The site considered here, on a DUF2218 domain-containing protein from Hyphomicrobiales, poses a problem of mixed chemistry. Its helices and loops present arginines, lysines and histidines alongside phenylalanines, so a partner must cover charged groups that are costly to remove from water together with aromatic rings that readily leave it. The binder is a helical miniprotein of 83 residues. All structures and binding outcomes below come from computational prediction, and none has been measured experimentally.

Target sequence: MPVSEARIQSEYAQRYVGQLCKHFQHKLPVEYRAGTPTATGHITFEFGSCDLVGEDEILTMRAVAETEDDLRRLEDVLARHLERFAFRDNPPIVWADAA

Starting binder sequence: DEELSPEAEEALYEALDPFFRALDLAEEGEDPEEFRRLFREFARRFRRLLRRGEATRAALRHVLRHVRRNPALRRAWEEAFGR

Predicted complex (target, then binder):
């Protein structure tokens, strides 16, 4: 299965995990565990899923989908939504295929 | 940008959540009653932040950028905050 990962430097990493999870939990299955040093989340989309880890100053988003097209769609959805919350530091979001 | 206390920063993000949920509904073209409810919730919280000086310049610029780009948000903004 296609997999892509973004590793994002941000002092707000744990907050962004929570904000993304809180946003999507109103319409999608979400697991969220708040915490320091580590916050984690999992969001299930109809076309894929994403694991989220915020630890120290690194946010990791790991997207998984059945097709390359669905993977690119998932990357776009996740990046667009992170950018809405990340207005204070506007960190670059770069996806790299994994696995 | 201005540093906020942890409590004020949390309140800022709590206000932005219903704003961006309303944006999702506007982009989907669905559920106008929930859109209005979410935008009213945002407006109530954001107005409080503005009065307390707790809506940072970066946050206000960011909100207004989305308002200008989305007609439904623009109409709701004008109703809530004036012309």
């Amino acid at each position: 299965m296609p997999v892509s990962e973004a590793r994002i430097q941000s002092e707000y990493a744990q907050r962004y995990v929570g904000q993304l999870c809180k946003h999507f939990q109103h319409k999608l299955p979400v697991e969220y565990r708040a915490g320091t040093p580590t916050a984690t989340g999992h969001i299930t989309f109809e076309f894929g899923s994403c694991d989220l880890v915020g630890e120290d100053e690194i946010l990791t988003m790991r997207a998984v989908a059945e097709t390359e097209d669905d993977l690119r769609r998932l990357e776009d959805v996740l990046a667009r939504h992170l950018e809405r919350f990340a207005f204070r530091d506007n960190p670059p979001i770069v996806w790299a295929d994994a696995a | 940008d201005e540093e906020l206390s942890p409590e004020a920063e949390e309140a800022l993000y709590e206000a932005l959540d219903p704003f961006f949920r309303a944006l999702d509904l506007a982009e989907e073209g669905e559920d106008p009653e929930e859109f209005r409810r979410l935008f009213r919730e945002f407006a109530r919280r954001f107005r409080r932040l503005l009065r307390r000086g707790e809506a940072t310049r970066a946050a206000l610029r960011h909100v207004l950028r989305h308002v200008r780009r989305n007609p439904a948000l623009r109409r709701a903004w004008e109703e809530a905050f004036g012309r």

Each step makes one or more replacements in the baseline, meaning the best design so far, and is compared with it. Residues belong to the binder unless identified as the target's.

## Step 1: Phe20

With methionine in place of Phe20, the design is predicted to bind about as well as the start. In helix 1, the phenylalanine rests against target Arg84, while the flexible methionine also reaches target His23 and Phe85. Elsewhere, Asp1 pairs with target Arg88 and Leu12 meets target Phe87, but Glu9 loses its hold on target Arg15. These changes may offset one another, and Phe20 stays.

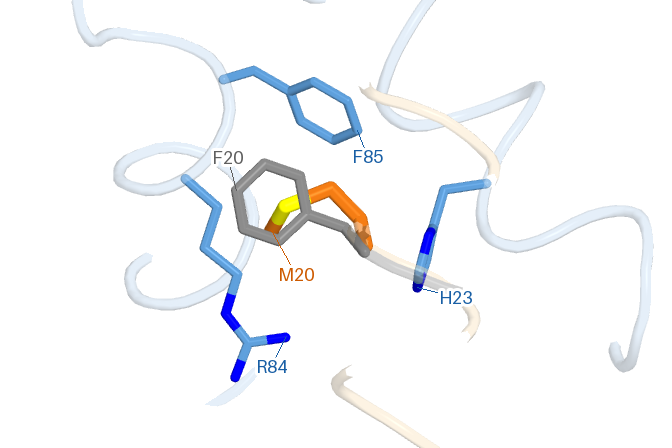
Methionine in place of Phe20 near target His23, Arg84 and Phe85, with the old side chain gray, the new one orange and target residues blue. Throughout, dashed lines are the polar contacts of just the one model drawn; some don't hold up in repeat predictions, and the text doesn't count them.

## Step 2: Asp1

Serine in place of Asp1 gives a design that is predicted to bind better, and it becomes the baseline. Neither residue, at the tip of the opening loop, keeps a lasting contact with the target. Tyr13 gains a hydrogen bond to the backbone of target Phe85, while Asp17 parts from target Lys22. The replacement removes a negative charge, but any benefit appears indirect.

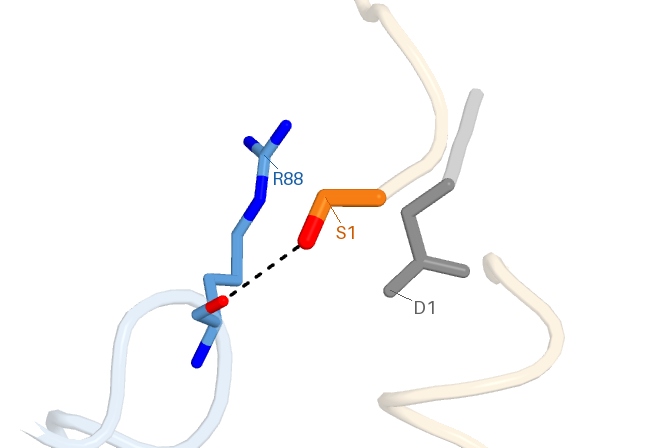
Serine in place of Asp1, shown with target Arg88.

## Step 3: Arg21

The variant with tyrosine in place of Arg21 is predicted to bind worse. The helix 1 arginine lies against target His26. Tyrosine keeps that contact, adds target His23 and hydrogen bonds to the backbone of target Lys22. Phe20 also reaches target Phe85, although Tyr13 loses its backbone bond there. The added contacts do not explain the decline, and arginine is retained.

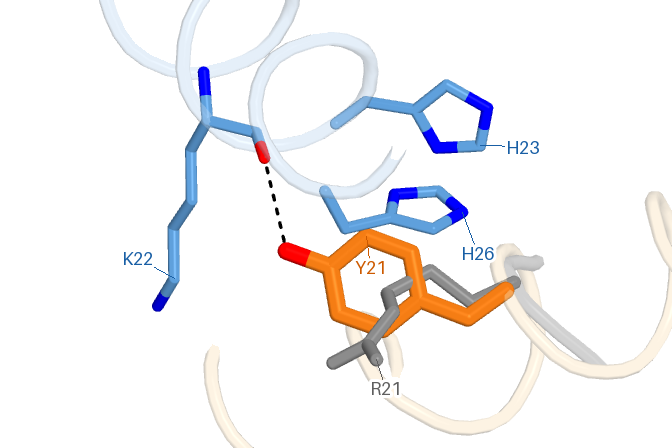
Tyrosine in place of Arg21, with target Lys22, His23 and His26.

## Step 4: Glu3, Glu10 and Arg21

This step puts aspartate in place of Glu3, tryptophan in place of Glu10 and glutamine in place of Arg21, and the result is predicted to bind worse. Loop position 3 stays free of the target, and Gln21 preserves the contact with target His26. In helix 1, tryptophan gives up the Glu10 salt bridge to target Arg15 and finds no stable partner. The Tyr13 bond to target Phe85 also disappears. No single replacement can be blamed, and none is kept.

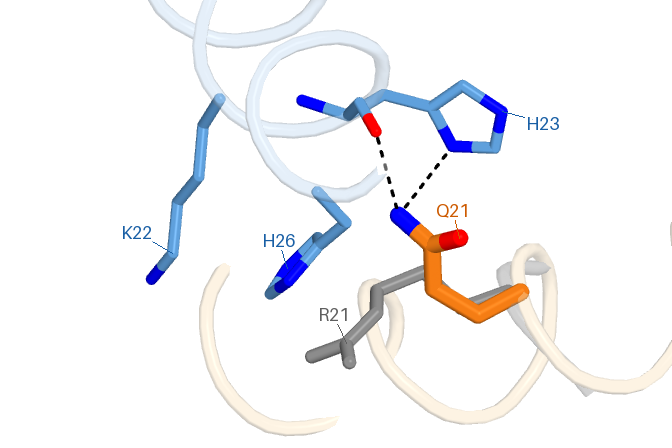
Glutamine in place of Arg21, with target Lys22, His23 and His26.

## Step 5: Glu9

With serine in place of Glu9, the design is predicted to bind worse. The helix 1 glutamate lies along target Arg15 and forms a salt bridge with target Arg88. Serine hydrogen bonds to these arginines, but a short, neutral side chain probably complements them less well than a carboxylate. Tyr13 again loses its bond to target Phe85, and the baseline stands.

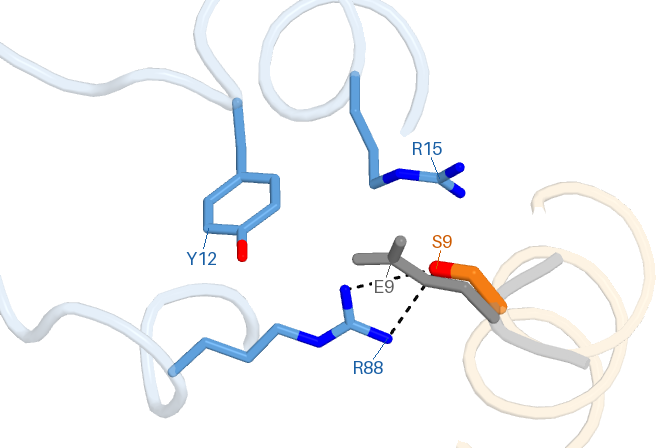
Serine in place of Glu9, with target Tyr12, Arg15 and Arg88.

## Step 6: Asp24

Threonine in place of Asp24 yields a variant that is predicted to bind worse. From helix 1, aspartate hydrogen bonds to target His23 and forms salt bridges with target Lys27 and Arg84, whereas threonine only grazes that arginine. Removing the negative charge from this basic cluster is the likely cost, so Asp24 remains.

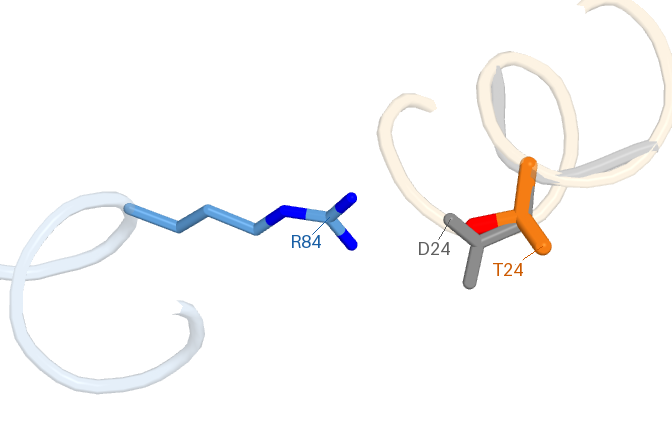
Threonine in place of Asp24 near target Arg84, with the old binder superimposed on the new pose.

## Step 7: His62

A design carrying tyrosine in place of His62 is predicted to bind worse and is set aside. Both helix 3 residues hydrogen bond to the backbone of target Arg84 and touch target Phe87, and tyrosine also leans on that arginine. Phe20, Arg21 and Glu27 gain contacts with target Phe85, His23 and Arg80, respectively, while the Tyr13 bond to target Phe85 is lost. The larger ring may fit less comfortably, though the contacts give no clear cause.

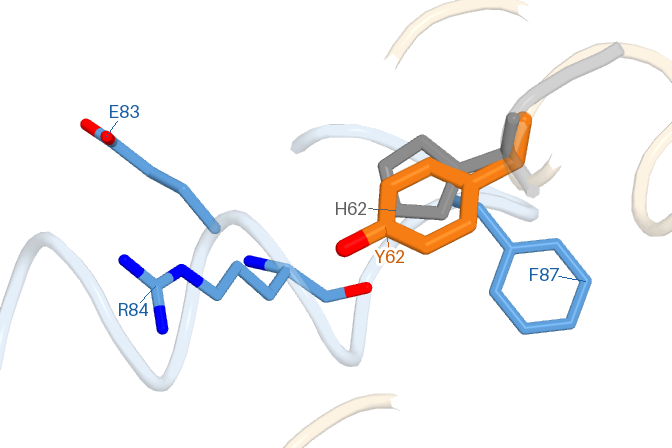
Tyrosine in place of His62, with target Glu83, Arg84 and Phe87.

## Step 8: Glu9

With glutamine in place of Glu9, the binder is predicted to bind worse. The amide only brushes target Arg15 and Arg88, with no salt bridge, and Tyr13 loses its contacts with target Phe85 and Phe87. Glutamine has nearly the shape of glutamate, so this result and the serine variant together point to charge as the useful property. Glu9 is kept.

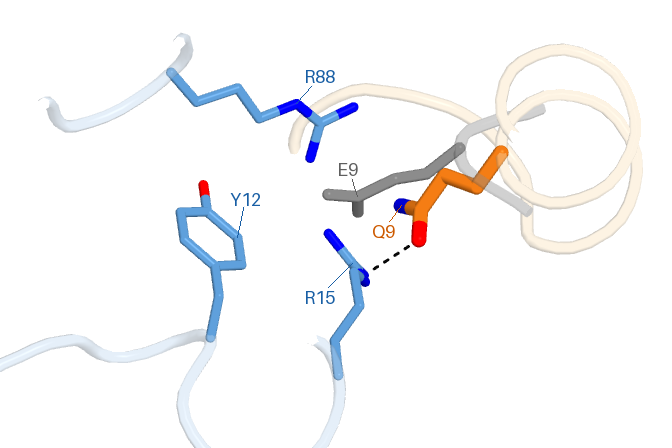
Glutamine in place of Glu9, with target Tyr12, Arg15 and Arg88.

## Step 9: Glu3

Glutamine in place of Glu3 leaves predicted binding about the same. The glutamate has no persistent partner on the target, and glutamine makes only glancing contact with target Arg88. Charge seems to matter little at this loop position, where it is not paired with the target. The baseline is unchanged.

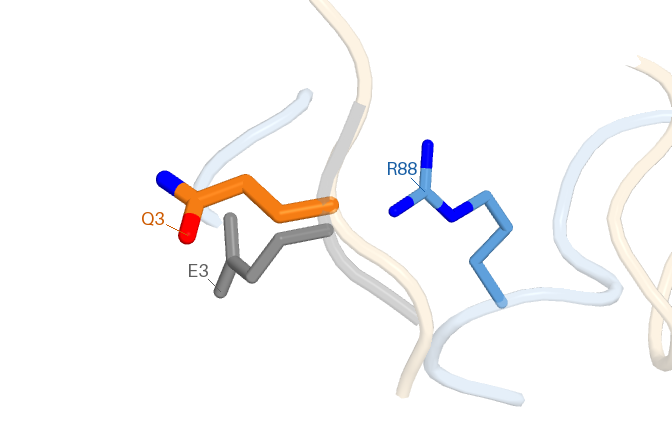
Glutamine in place of Glu3, shown with target Arg88.

## Step 10: Leu23

The design with valine in place of Leu23 is predicted to bind worse and is not kept. Leucine extends from helix 1 to lie against target Arg84, which valine scarcely reaches. Phe20 and His66 gain contacts with target Phe85 and Arg84, respectively, but the Glu10 bridge to target Arg15 and the Tyr13 bond to target Phe85 are lost. Valine's shorter reach and lower helix propensity could both contribute.

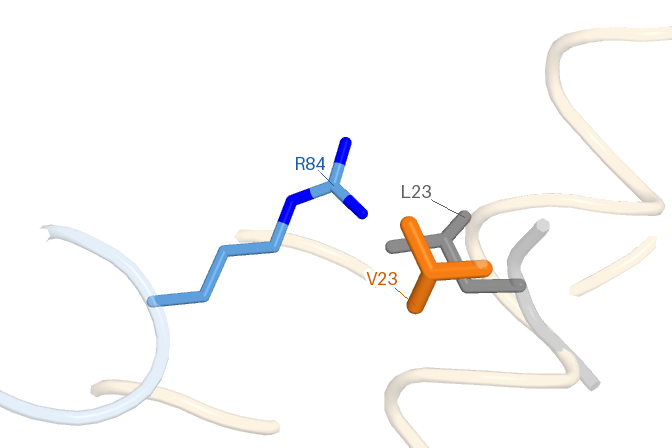
Valine in place of Leu23, beside target Arg84.

## Step 11: His62

With threonine in place of His62, the design is predicted to bind better and becomes the baseline. Threonine stays against target Phe87 but gives up the hydrogen bond to the backbone of target Arg84. His66 now meets that arginine, Phe20 reaches target Phe85, and Glu27 pairs with target Arg80. Given the tyrosine result, a smaller side chain may let helix 3 settle more favorably. The Tyr13 bond to target Phe85 is lost here too, so its loss alone is a poor explanation for earlier declines.

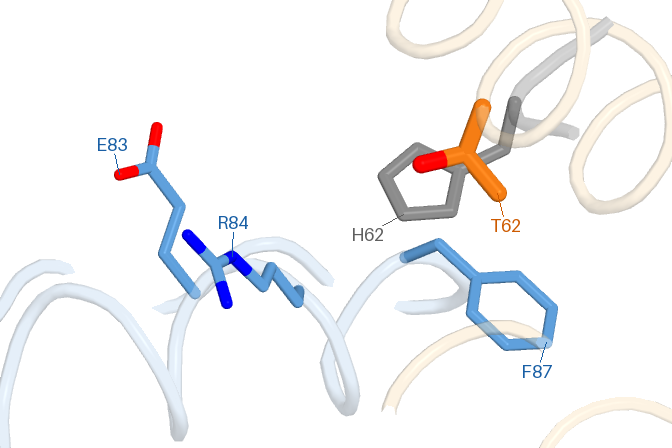
Threonine in place of His62, with target Glu83, Arg84 and Phe87.

## Step 12: Glu14

Aspartate in place of Glu14 makes no appreciable difference to predicted binding. The helix 1 glutamate has no regular target contact, while aspartate forms a salt bridge with target Lys22. The new ion pair may only repay its cost in lost hydration and helix stability. Glu14 stays.

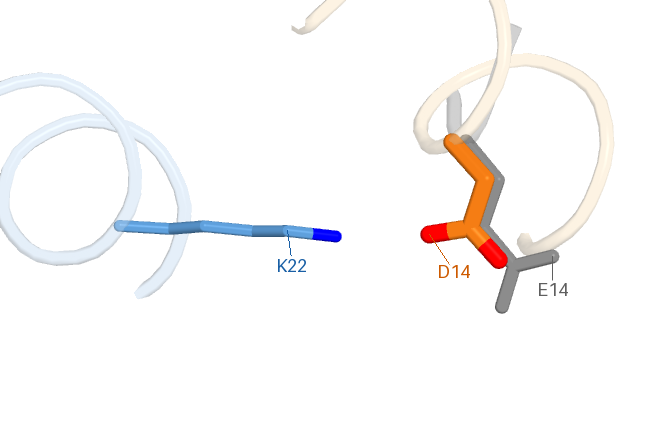
Aspartate in place of Glu14, beside target Lys22.

## Step 13: Leu16, Leu23 and Glu28

Combining glycine in place of Leu16, methionine in place of Leu23 and phenylalanine in place of Glu28 gives a design predicted to bind far worse. In the baseline, these helix 1 residues cover target Phe87, lie against target Arg84 and pair with target Lys27, respectively. The variant cannot be placed reliably on the target, so its contacts are unknown. Glycine may loosen the helix and phenylalanine cannot form the salt bridge, but the effects are inseparable, and all are discarded.

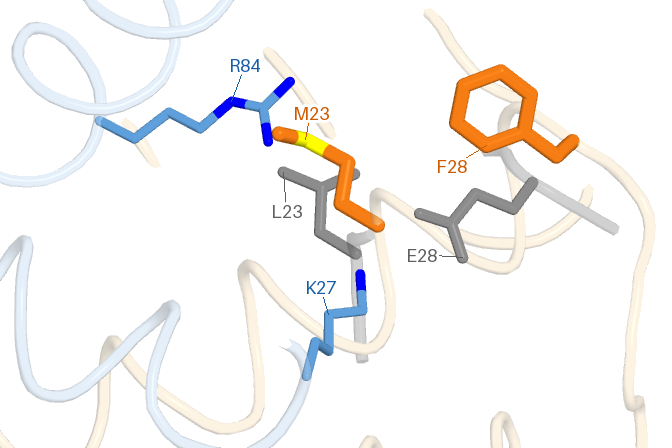
Methionine in place of Leu23 and phenylalanine in place of Glu28, with target Lys27 and Arg84.

## Step 14: Phe20, Arg21 and Ala59

With glutamine in place of Phe20 and threonine in place of both Arg21 and Ala59, the design is predicted to bind far worse. Gln20 keeps the contacts with target Arg84 and Phe85 and adds target His23 and His81, bonding to the latter's backbone. Thr21 loses the arginine's hydrogen bond and packing with target His26 and only skims target His23 and Lys27. In helix 3, Thr59 touches target Phe87 as alanine does, and elsewhere the Glu2 backbone bonds to target Arg88. Burying a polar amide or releasing target His26 could be costly, but neither is isolated. The baseline stands.

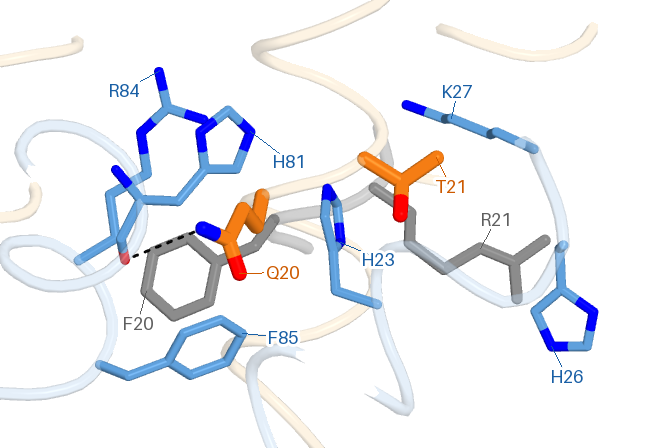
Glutamine in place of Phe20 and threonine in place of Arg21, with target His23, His26, Lys27, His81, Arg84 and Phe85.

## Step 15: Leu23

The variant with glutamine in place of Leu23 is predicted to bind about as well as the baseline. Glutamine lies against target Arg84 as leucine does, although His66 loses contact with that arginine. Set beside the valine result, this suggests that reach or helix compatibility matters more here than strict hydrophobicity. Leucine is retained.

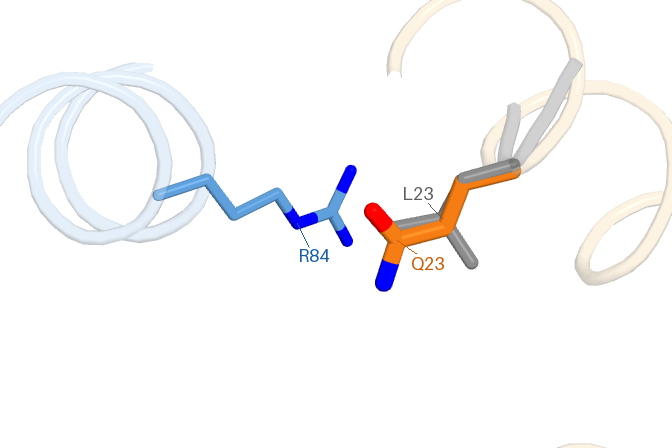
Glutamine in place of Leu23, beside target Arg84.

## Step 16: Glu10, Asp31 and Arg40

This step puts glutamine in place of Glu10, glycine in place of Asp31 and glutamate in place of Arg40, and the result is predicted to bind better. Glu10 only grazes target Arg15 in this baseline, and Gln10 has no lasting contact. Loop position 31 and helix 2 position 40 stay clear of the target throughout. Ala58 gains a contact with target Phe87 as Tyr13 loses its own. These shifts do not clearly explain the gain, which may involve loop geometry or charge distribution. All three replacements enter the baseline, with no individual credit.

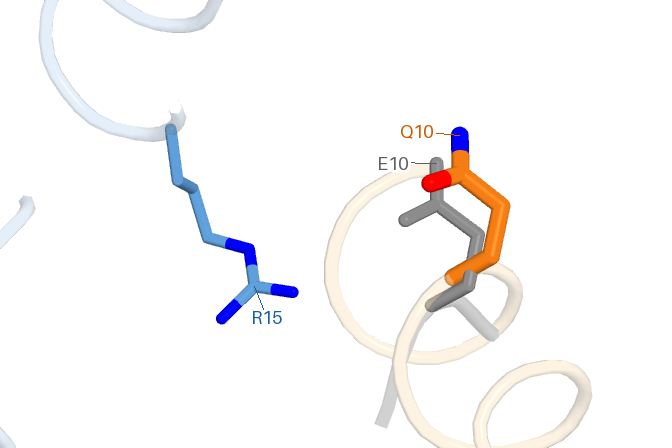
Glutamine in place of Glu10, shown with target Arg15.

## Step 17: Glu28, Glu54 and Ala58

With alanine in place of both Glu28 and Glu54 and lysine in place of Ala58, the design is predicted to bind worse. Ala28 forfeits the salt bridge to target Lys27, and loop position 54 has no stable target contact in either form. In helix 3, Lys58 remains against target Phe87 and adds a hydrogen bond to the backbone of target Arg88. Each replacement makes the binder more positive, which may suit this basic site poorly. None is carried forward.

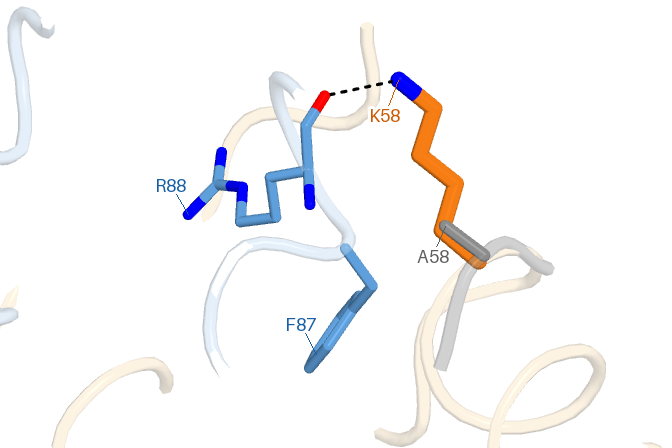
Lysine in place of Ala58, with target Phe87 and Arg88.

## Step 18: Phe19

Methionine in place of Phe19 produces a variant predicted to bind worse. Neither side chain at this helix 1 position engages the target, and Tyr13 regains contact with target Phe87, so the interface offers no explanation. The ring may instead support the binder's own fold. Phe19 stays.

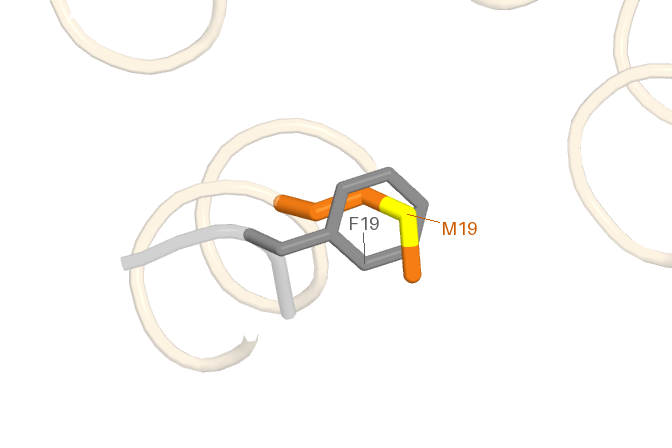
Methionine in place of Phe19, with no target residue near enough to draw.

## Step 19: Leu23

With lysine in place of Leu23, the design is predicted to bind far worse. Leucine rests on target Arg84, whereas the lysine variant has no dependable modelled position on the target. Because neutral glutamine is tolerated here, repulsion from the arginine is a likelier cause than polarity alone. Leu23 is kept.

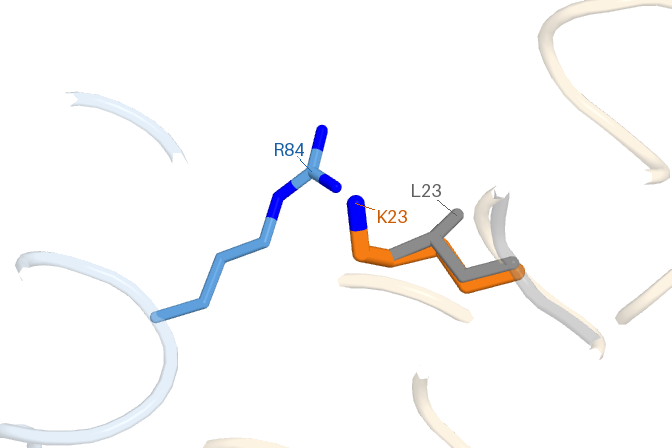
Lysine in place of Leu23 near target Arg84, with the variant superimposed on the earlier design's pose.

## The resulting design

The best design overall comes from step 16 and carries Ser1, Gln10, Gly31, Glu40 and Thr62. It is predicted to bind far better than the start, and its interface is modelled with confidence.

Final binder sequence: SEELSPEAEQALYEALDPFFRALDLAEEGEGPEEFRRLFEEFARRFRRLLRRGEATRAALRTVLRHVRRNPALRRAWEEAFGR

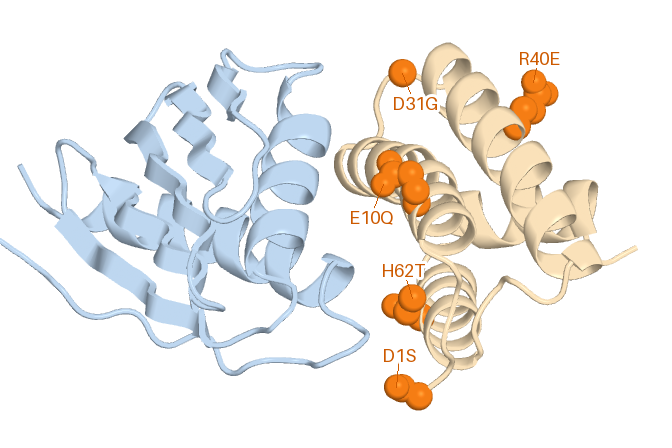
The final complex, with the target pale blue, the binder pale orange and side chains that differ from the start as orange spheres.

The predictions favor a helix 1 that presents acids to the target's basic residues. The clearest cases are Glu9, against target Arg15 and Arg88, and Asp24, among target His23, Lys27, His81 and Arg84. Glu27 and Glu28 add salt bridges, though neither is tested alone. Between the acids, Leu16 covers target Phe87, position 20 accepts phenylalanine or methionine against target Arg84 and Phe85, and position 23 accepts leucine or glutamine against target Arg84. At position 21, facing target His26, arginine is preferred to tyrosine. On helix 3, the small Ala58, Ala59 and Thr62 surround target Phe87, with direct evidence for a small side chain only at position 62.

The predictions disfavor neutralizing Glu9 or Asp24, a short branched or positive residue at position 23, tyrosine at position 62 and methionine at position 19. Additional contacts alone are an unreliable guide to predicted binding, and replacements away from the interface can improve it.